# Tuning a nanobody against an ArsR family regulator

The target is an ArsR family transcriptional regulator from Halolamina, possibly a single domain of it. The binding site combines two stretches of helix and loop, where hydrophobic side chains sit among many acidic ones.

Target sequence: MSENGPQSDEASGEPALAFDDELYRALASRERRRLLSLLLDEEERTVEELATLLLGWDVTASGTVGDPDDRWRTILRLRHSHLPILDEIGVVSYDPDSGTVRAEPLDTATVELIERGVDTEGEPPR

Starting nanobody: QVQLVESGGGLVQAEGSLRLSCLVSGDVSDIGLMGWYRQAPGKQREFVARISSEDRIRYADSVRGRFTISKDNSKKTLYLQMGSLQPEDTAVYYCRLISTGIYWGQGTQVTVSS

The two are predicted to dock like this:
């Protein structure tokens, strides 16, 4: 895993997402890219809503009906892996007590990287 | 200072059509992710459609097939062509831009009579 160059200038006055290895690593996950794309639609969602939408995405893309255990497994991945990772690098604000997730501002390049990833999957959610 | 000004709203009969426009003005170097949102009386604002700088488009399920989002970069204008309008489409429609920050317009009222 390679490291990108030095930290970019943060003259914007808000914490800016650094172009670095952590951001690339976070975006390597299909489920994290889908999660972020859903937050580009609605900037605030609950873990429960995200799990439902992600499973709906999987059903549309694969053509199979998910079972109830898949929802719980998705919630566990969100709570214990995806959301903590995205929160730590500043891409989302995650409150584990309320289960609320809020997107942070993302620059245009990051948005296009997310959208390119989900677009190449070929089957957006309905 | 970036400003978004929506226009094109109004009163229309069910099954009718409207075209909304959103003009981006001010000192913005890149037109990033743009979108349309709406808020019906007594409800939370909801997503309608968005278009990225590379023309990647998403629609809410409730409007897919009836609404078309587009943009004209040379005019710095976002459009929403709304067809097959129903009373439940009645709302204030807002334009949103994500660029160097997040910007919202003041909204334009769309009212669909039965």
């Amino acid at each position: 895993m390679s490291e990108n160059g030095p930290q970019s200038d943060e003259a914007s006055g808000e914490p800016a997402l650094a172009f670095d290895d952590e951001l690339y690593r976070a975006l390597a996950s299909r489920e994290r890219r889908r999660l972020l794309s859903l937050l580009l639609d609605e900037e605030e969602r609950t873990v429960e809503e995200l799990a439902t939408l992600l499973l709906g995405w999987d059903v549309t893309a694969s053509g199979t009906v998910g079972d109830p255990d898949d929802r719980w497994r998705t919630i566990l991945r969100l709570r214990h892996s995806h959301l903590p990772i995205l929160d730590e690098i500043g891409v989302v604000s995650y409150d584990p007590d309320s289960g609320t997730v809020r997107a942070e501002p993302l620059d245009t390049a990051t948005v296009e990287l997310i959208e390119r990833g989900v677009d190449t999957e070929g089957e957006p959610p309905r | 200072q970036v400003q978004l000004v929506e226009s094109g709203g109004g009163l229309v009969q069910a099954e009718g059509s409207l075209r909304l426009s959103c003009l981006v003005s001010g000192d913005v170097s890149d037109i990033g992710l743009m979108g349309w949102y709406r808020q019906a009386p007594g409800k939370q604002r909801e997503f309608v459609a968005r278009i990225s700088s590379e023309d990647r488009i998403r629609y809410a399920d409730s409007v897919r097939g009836r609404f078309t989002i587009s943009k004209d970069n040379s005019k710095k204008t976002l459009y929403l062509q709304m067809g097959s309008l129903q009373p439940e489409d009645t709302a204030v429609y807002y334009c949103r831009l994500i660029s160097t920050g997040i910007y919202w317009g003041q909204g334009t009222q769309v009212t669909v009579s039965s």

The structures and binding effects described here are all computed, not measured. Numbering runs sequentially along each chain rather than following an antibody scheme. Residues belong to the nanobody unless labelled as the target's.

Each trial mutates the current lead, the best design so far. CDR1, CDR2 and CDR3 are the nanobody's variable loops.

## 1. S52L/G101N

Q: What does S52L/G101N do to the starting design?

A: It is predicted to bind far worse, with no reliable pose. Leucine cannot replace the hydrogen bond from CDR2's S52 to target E112. G101 in CDR3 has no steady contact to lose, making S52L the likelier cause.

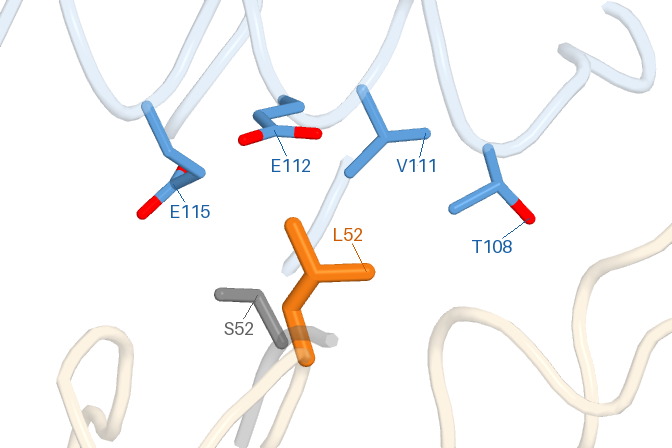
S52L near target V111, E112 and E115, with the old side chain gray, the new one orange and target residues blue. The close-ups each come from a single predicted structure, whose polar contacts are dashed; only those that persist from model to model count as bonds in the text.

## 2. R56M/S99W

Q: How does R56M/S99W fare?

A: The predicted effect is strongly negative. R56 in CDR2 rests against target E115 and R116, while S99 in CDR3 grazes target L106. Lost charge or added bulk could be responsible, but the variant's placement is too uncertain to tell.

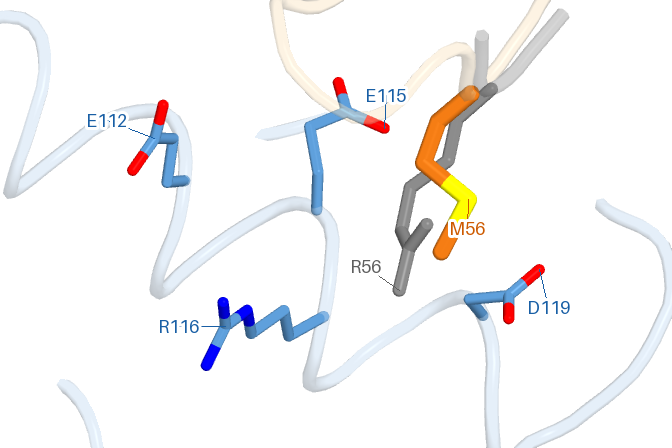
R56M beside target E112, E115, R116 and D119.

## 3. S52T/S53A/E54R

Q: What happens when CDR2 takes S52T/S53A/E54R?

A: Predicted binding is much worse, and no dependable pose emerges. All three original residues hydrogen-bond to target E112, and E54 forms a salt bridge with target R116. Alanine removes a bonding hydroxyl, while arginine could turn that attraction into repulsion.

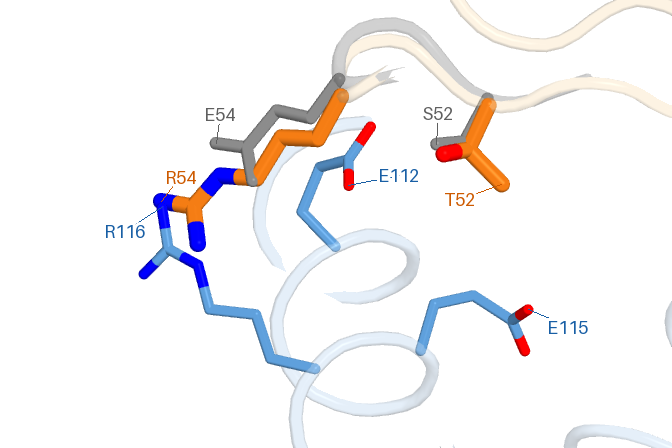
E54R and S52T laid onto the earlier pose, near target E112, E115 and R116.

## 4. S53D/R56Y/R58K

Q: And S53D/R56Y/R58K, in the same loop?

A: This set is predicted to destabilize the complex greatly, leaving its geometry uncertain. Aspartate puts a negative charge where S53 bonds to acidic target E112. Lysine may imperfectly reproduce R58's salt bridge to target D41, and tyrosine's effect cannot be separated.

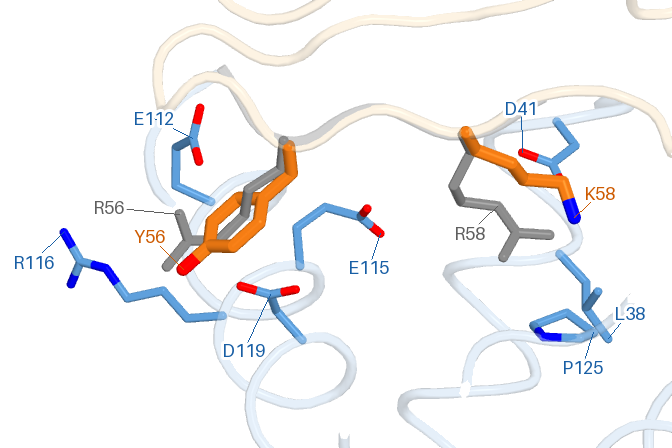
R58K and R56Y laid onto the earlier pose, near target D41, E115, R116 and D119.

## 5. I98F/S99T/G101N

Q: How does CDR3 respond to I98F/S99T/G101N?

A: The variant is predicted to bind better and becomes the current lead. I98 and S99 only brush target L106. Now F98 nestles against target L40, A103, P105, L106 and V111, a hydrophobic patch suited to its ring, and T99 makes a backbone-to-backbone hydrogen bond with target L106.

N101 hardly reaches target P105. Elsewhere, D30 gains a hydrogen bond to target T108's backbone. No single mutation can take the credit.

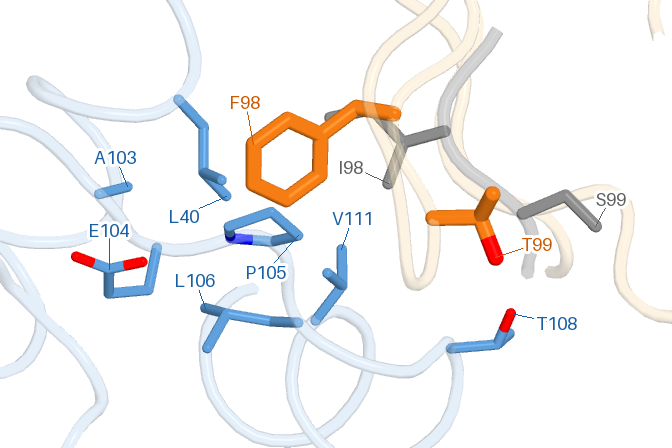
I98F and S99T with target L40, A103, P105, L106 and V111.

## 6. R50L/E54D

Q: What follows from R50L/E54D in CDR2?

A: A large negative effect is predicted, without a trustworthy pose. R50 hydrogen-bonds to target S37 and forms salt bridges with target D41 and E115, which leucine cannot do. The shorter D54 may also struggle to reach target R116.

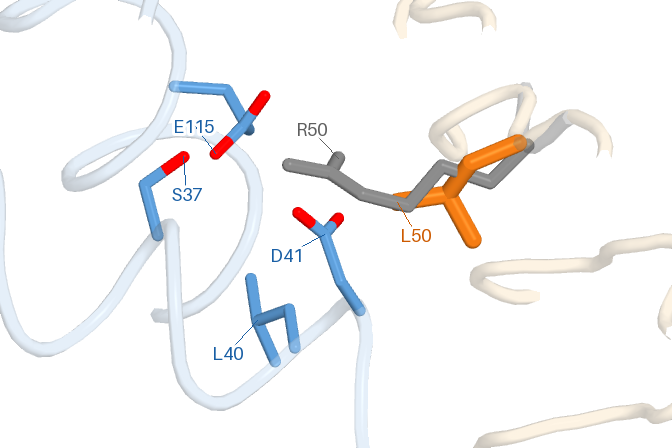
R50L laid onto the earlier pose, among target S37, L40, D41 and E115.

## 7. F98Q

Q: What does F98Q alone do in CDR3?

A: Its predicted effect is positive, and Q98 joins the current lead. The ring's packing gives way to a hydrogen bond with target L106's backbone, although D30, R96 and T99 lose their bonds to the target backbone. A polar amide may suit this exposed loop edge, but the contacts do not fully explain the gain.

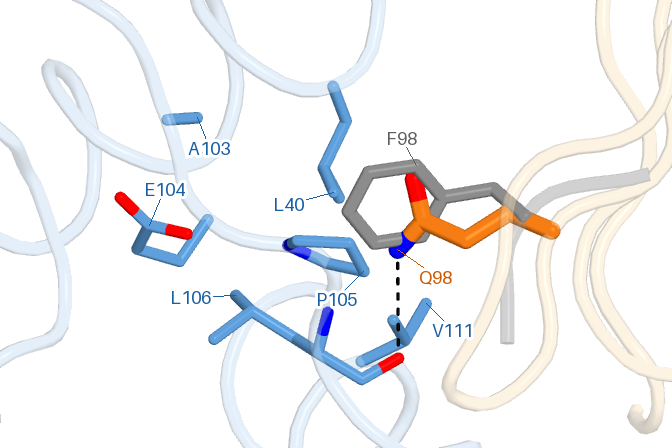
F98Q beside target L40, P105, L106 and V111.

## 8. D30L/E54Y

Q: Where does D30L/E54Y take the design?

A: Toward far worse predicted binding, in a different pose. CDR1's D30 hydrogen-bonds to target T108, whereas L30 finds no steady partner. Y54 lies against target S93, R102 and E104, away from E54's partners, suggesting that the original polar contacts help orient the nanobody.

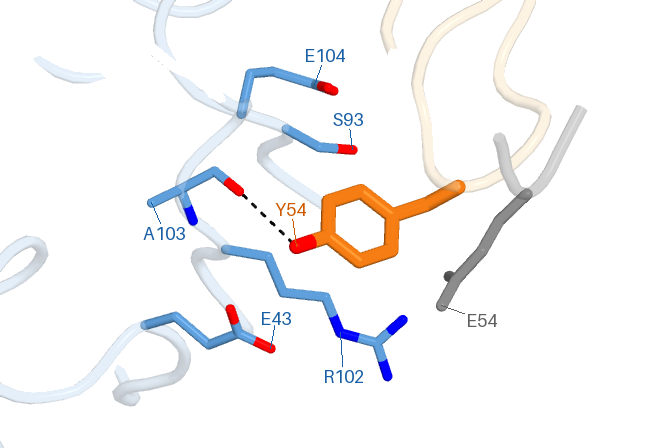
E54Y, with the old binder laid onto the new pose, near target S93, R102, A103 and E104.

## 9. G32I

Q: What is the effect of G32I in CDR1?

A: It is predicted to destabilize the complex severely. G32 skims target T108, and isoleucine adds only glancing contacts with target L106 and V111. The pose shifts, and S52 and S53 lose their hydrogen bonds to target E112. The branched side chain probably wedges the partners out of alignment.

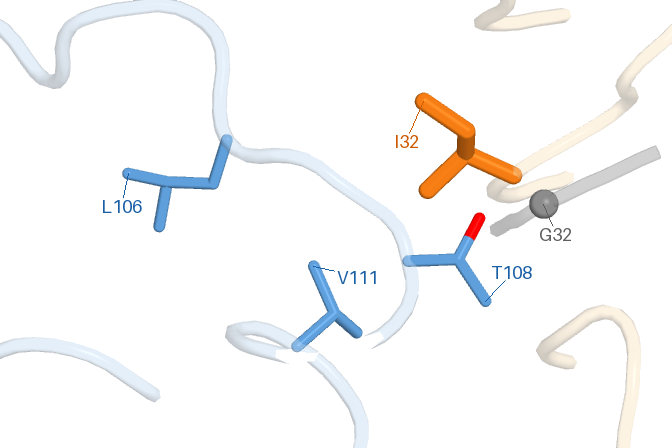
G32I next to target L106, T108 and V111.

## 10. D30Y/E54A/R58N

Q: How does D30Y/E54A/R58N compare with the current lead?

A: It is predicted to bind much worse and docks differently. Y30 and A54 make only faint contacts, and N58 has no steady ones. Losing the salt bridges to target R116 and D41, plus the hydrogen bond to target T108, plausibly unseats the nanobody.

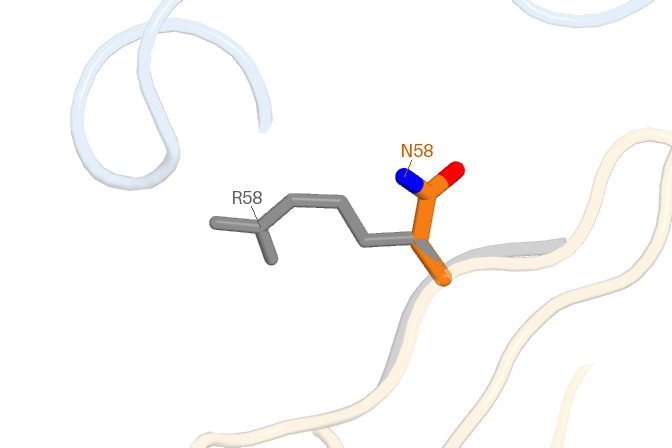
R58N, with the old binder laid onto the new pose and no target residue close enough to draw.

## 11. S52A/E54M/T100R

Q: What comes of S52A/E54M/T100R?

A: Predicted binding falls sharply, with no settled pose. Alanine lacks the hydroxyl that bonds to target E112, and methionine lacks the charge that pairs with target R116. T100 in CDR3 only grazes target P105 and D107, and arginine's contribution there is unclear.

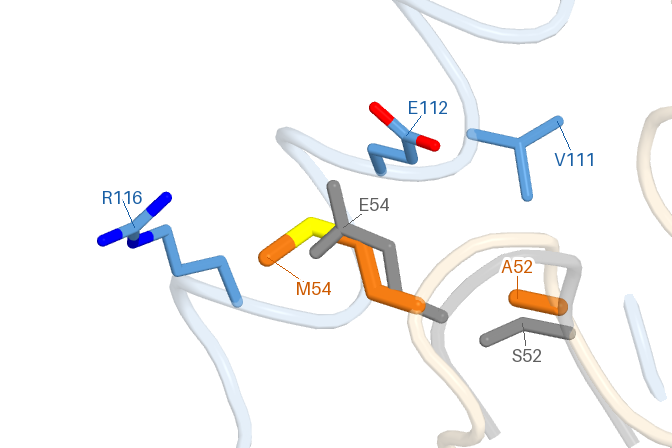
E54M and S52A near target V111, E112 and R116.

## 12. S53N/R56Y

Q: What does S53N/R56Y do in CDR2?

A: The pair is predicted to stabilize the complex, and both mutations carry forward. N53 gives up serine's side-chain bond to target E112, keeps the backbone one and leans on target T108. Y56 loses the salt bridges that R56 by now makes with target E112 and D119, but still lies against target E115, R116 and D119.

Relieving repulsion with target R116 may help. Since R56Y also appears in trial 4, its companions probably explain that loss.

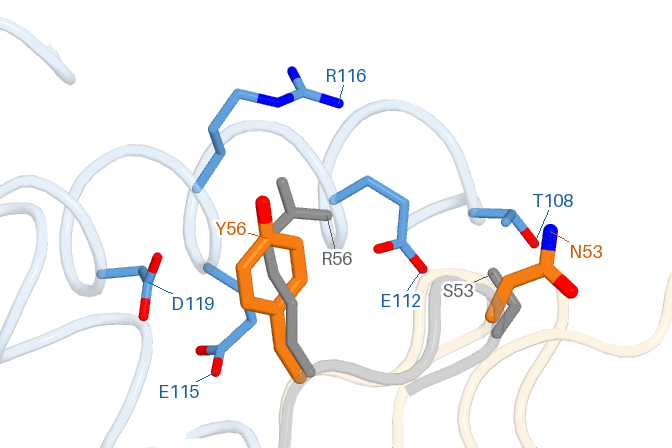
R56Y and S53N with target T108, E112, E115, R116 and D119.

## 13. E54R/Y56R/N101G

Q: How does E54R/Y56R/N101G turn out?

A: The predicted effect is large and negative, with no convincing placement. Y56R and N101G restore starting residues, so suspicion falls mainly on E54R. Positions 54 and 56 would both present positive charge to target R116, replacing a salt bridge and tyrosine packing.

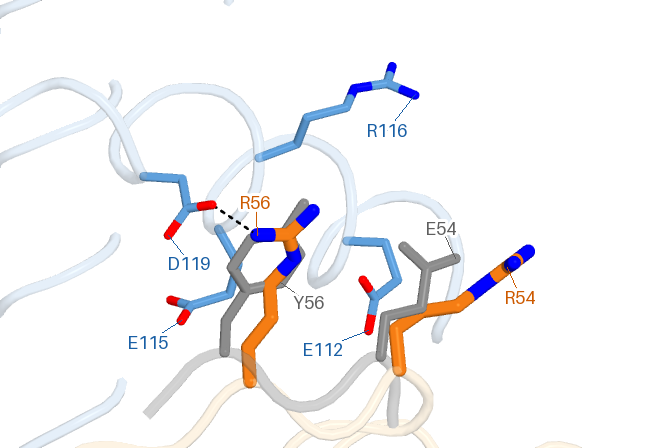
Y56R and E54R beside target E112, E115, R116 and D119.

## 14. G32F/L33Y

Q: What happens with G32F/L33Y in CDR1?

A: The design is predicted to bind far worse and cannot be placed reliably. L33 fits against hydrophobic target L40 and V111, while G32 sits close to target T108. Two aromatic rings probably overcrowd this spot, consistent with G32I.

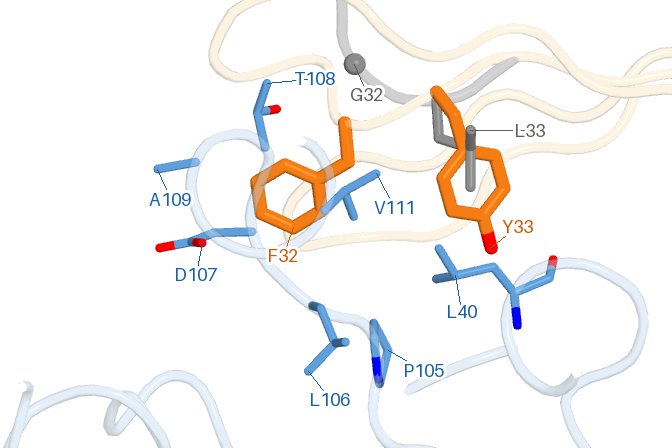
L33Y and G32F laid onto the earlier pose, near target L40, L106, T108 and V111.

## 15. D30S/R50P/R96H

Q: What about D30S/R50P/R96H, spanning all three loops?

A: Strong destabilization is predicted, along with a different pose. S30 moves from target T108 to target E49, P50 meets target T60, and H96 loses R96's salt bridge to target E43. Removing two arginines likely costs much of the attraction to this acidic site.

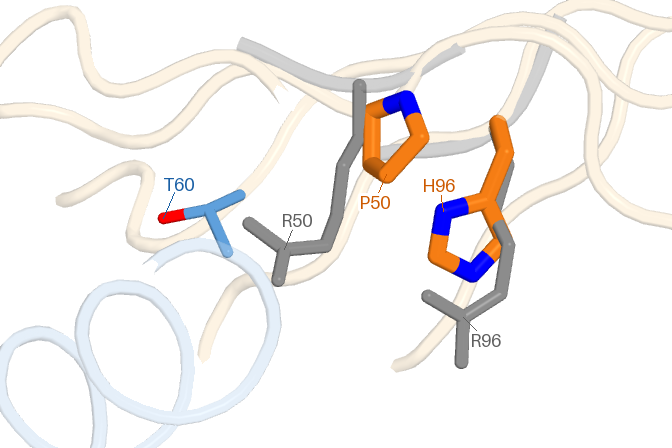
R50P and R96H, with the old binder laid onto the new pose and target T60 drawn.

## 16. G32S/S52P/N53A

Q: How does G32S/S52P/N53A affect the complex?

A: Modelled binding is much worse. S32 gains a hydrogen bond to target L106's backbone, and P52 contacts target V111. However, positions 52, 53 and 54 all lose hydrogen bonds to target E112, and L33 parts from target V111. The new contacts apparently cannot compensate.

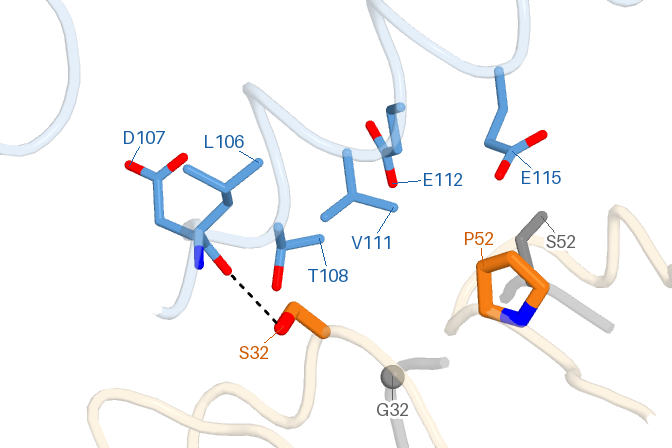
G32S and S52P near target L106, T108, V111 and E112.

## 17. L33D/R50W/E54Q

Q: What results from L33D/R50W/E54Q?

A: The predicted effect is heavily negative, with no credible pose. Aspartate would bring charge to hydrophobic target L40 and V111. Tryptophan and glutamine cannot form the salt bridges to target D41, E115 and R116. Any of these changes could contribute.

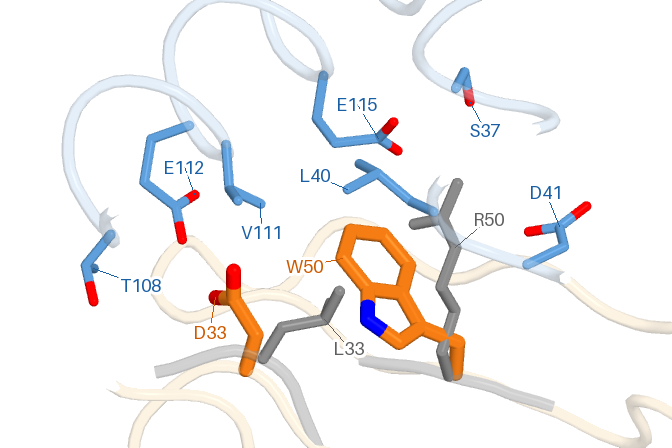
R50W and L33D laid onto the earlier pose, among target L40, D41, V111 and E115.

## What this target wants

The best design comes from trial 12. It carries S53N/R56Y/I98Q/S99T/G101N and is predicted to bind far better than the start, with a confidently modelled interface.

Final nanobody: QVQLVESGGGLVQAEGSLRLSCLVSGDVSDIGLMGWYRQAPGKQREFVARISNEDYIRYADSVRGRFTISKDNSKKTLYLQMGSLQPEDTAVYYCRLQTTNIYWGQGTQVTVSS

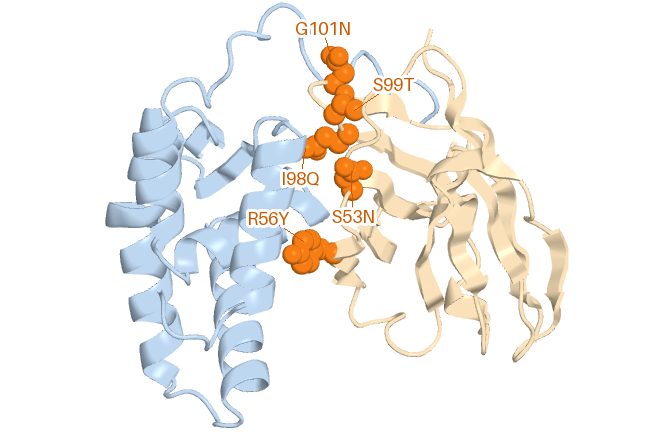
The whole final complex, with the target pale blue, the binder pale orange and side chains that differ from the start as orange spheres.

The predictions favor arginines at 50, 58 and 96 facing the target's acidic D41, E43 and E115, and glutamate at 54 opposite target R116. They also favor hydrogen bonds to target E112 from S52's hydroxyl and the backbone of 53 and 54. L33 covers hydrophobic target L40 and V111, and D30 bonds to target T108. These preferences are inferred mostly from combined mutations. Framework aromatics Y37 and F47, never varied, rest on the target around D41 and E42.

The predicted gains come with asparagine at 53 paired with tyrosine at 56, and with a CDR3 that engages target P105 and L106. There, glutamine at 98 does better than phenylalanine despite less packing.

The predictions argue against bulk at 32, and more tentatively against charge or a large ring at 33, replacing R50 or E54, and disturbing the hydrogen bonds around target E112.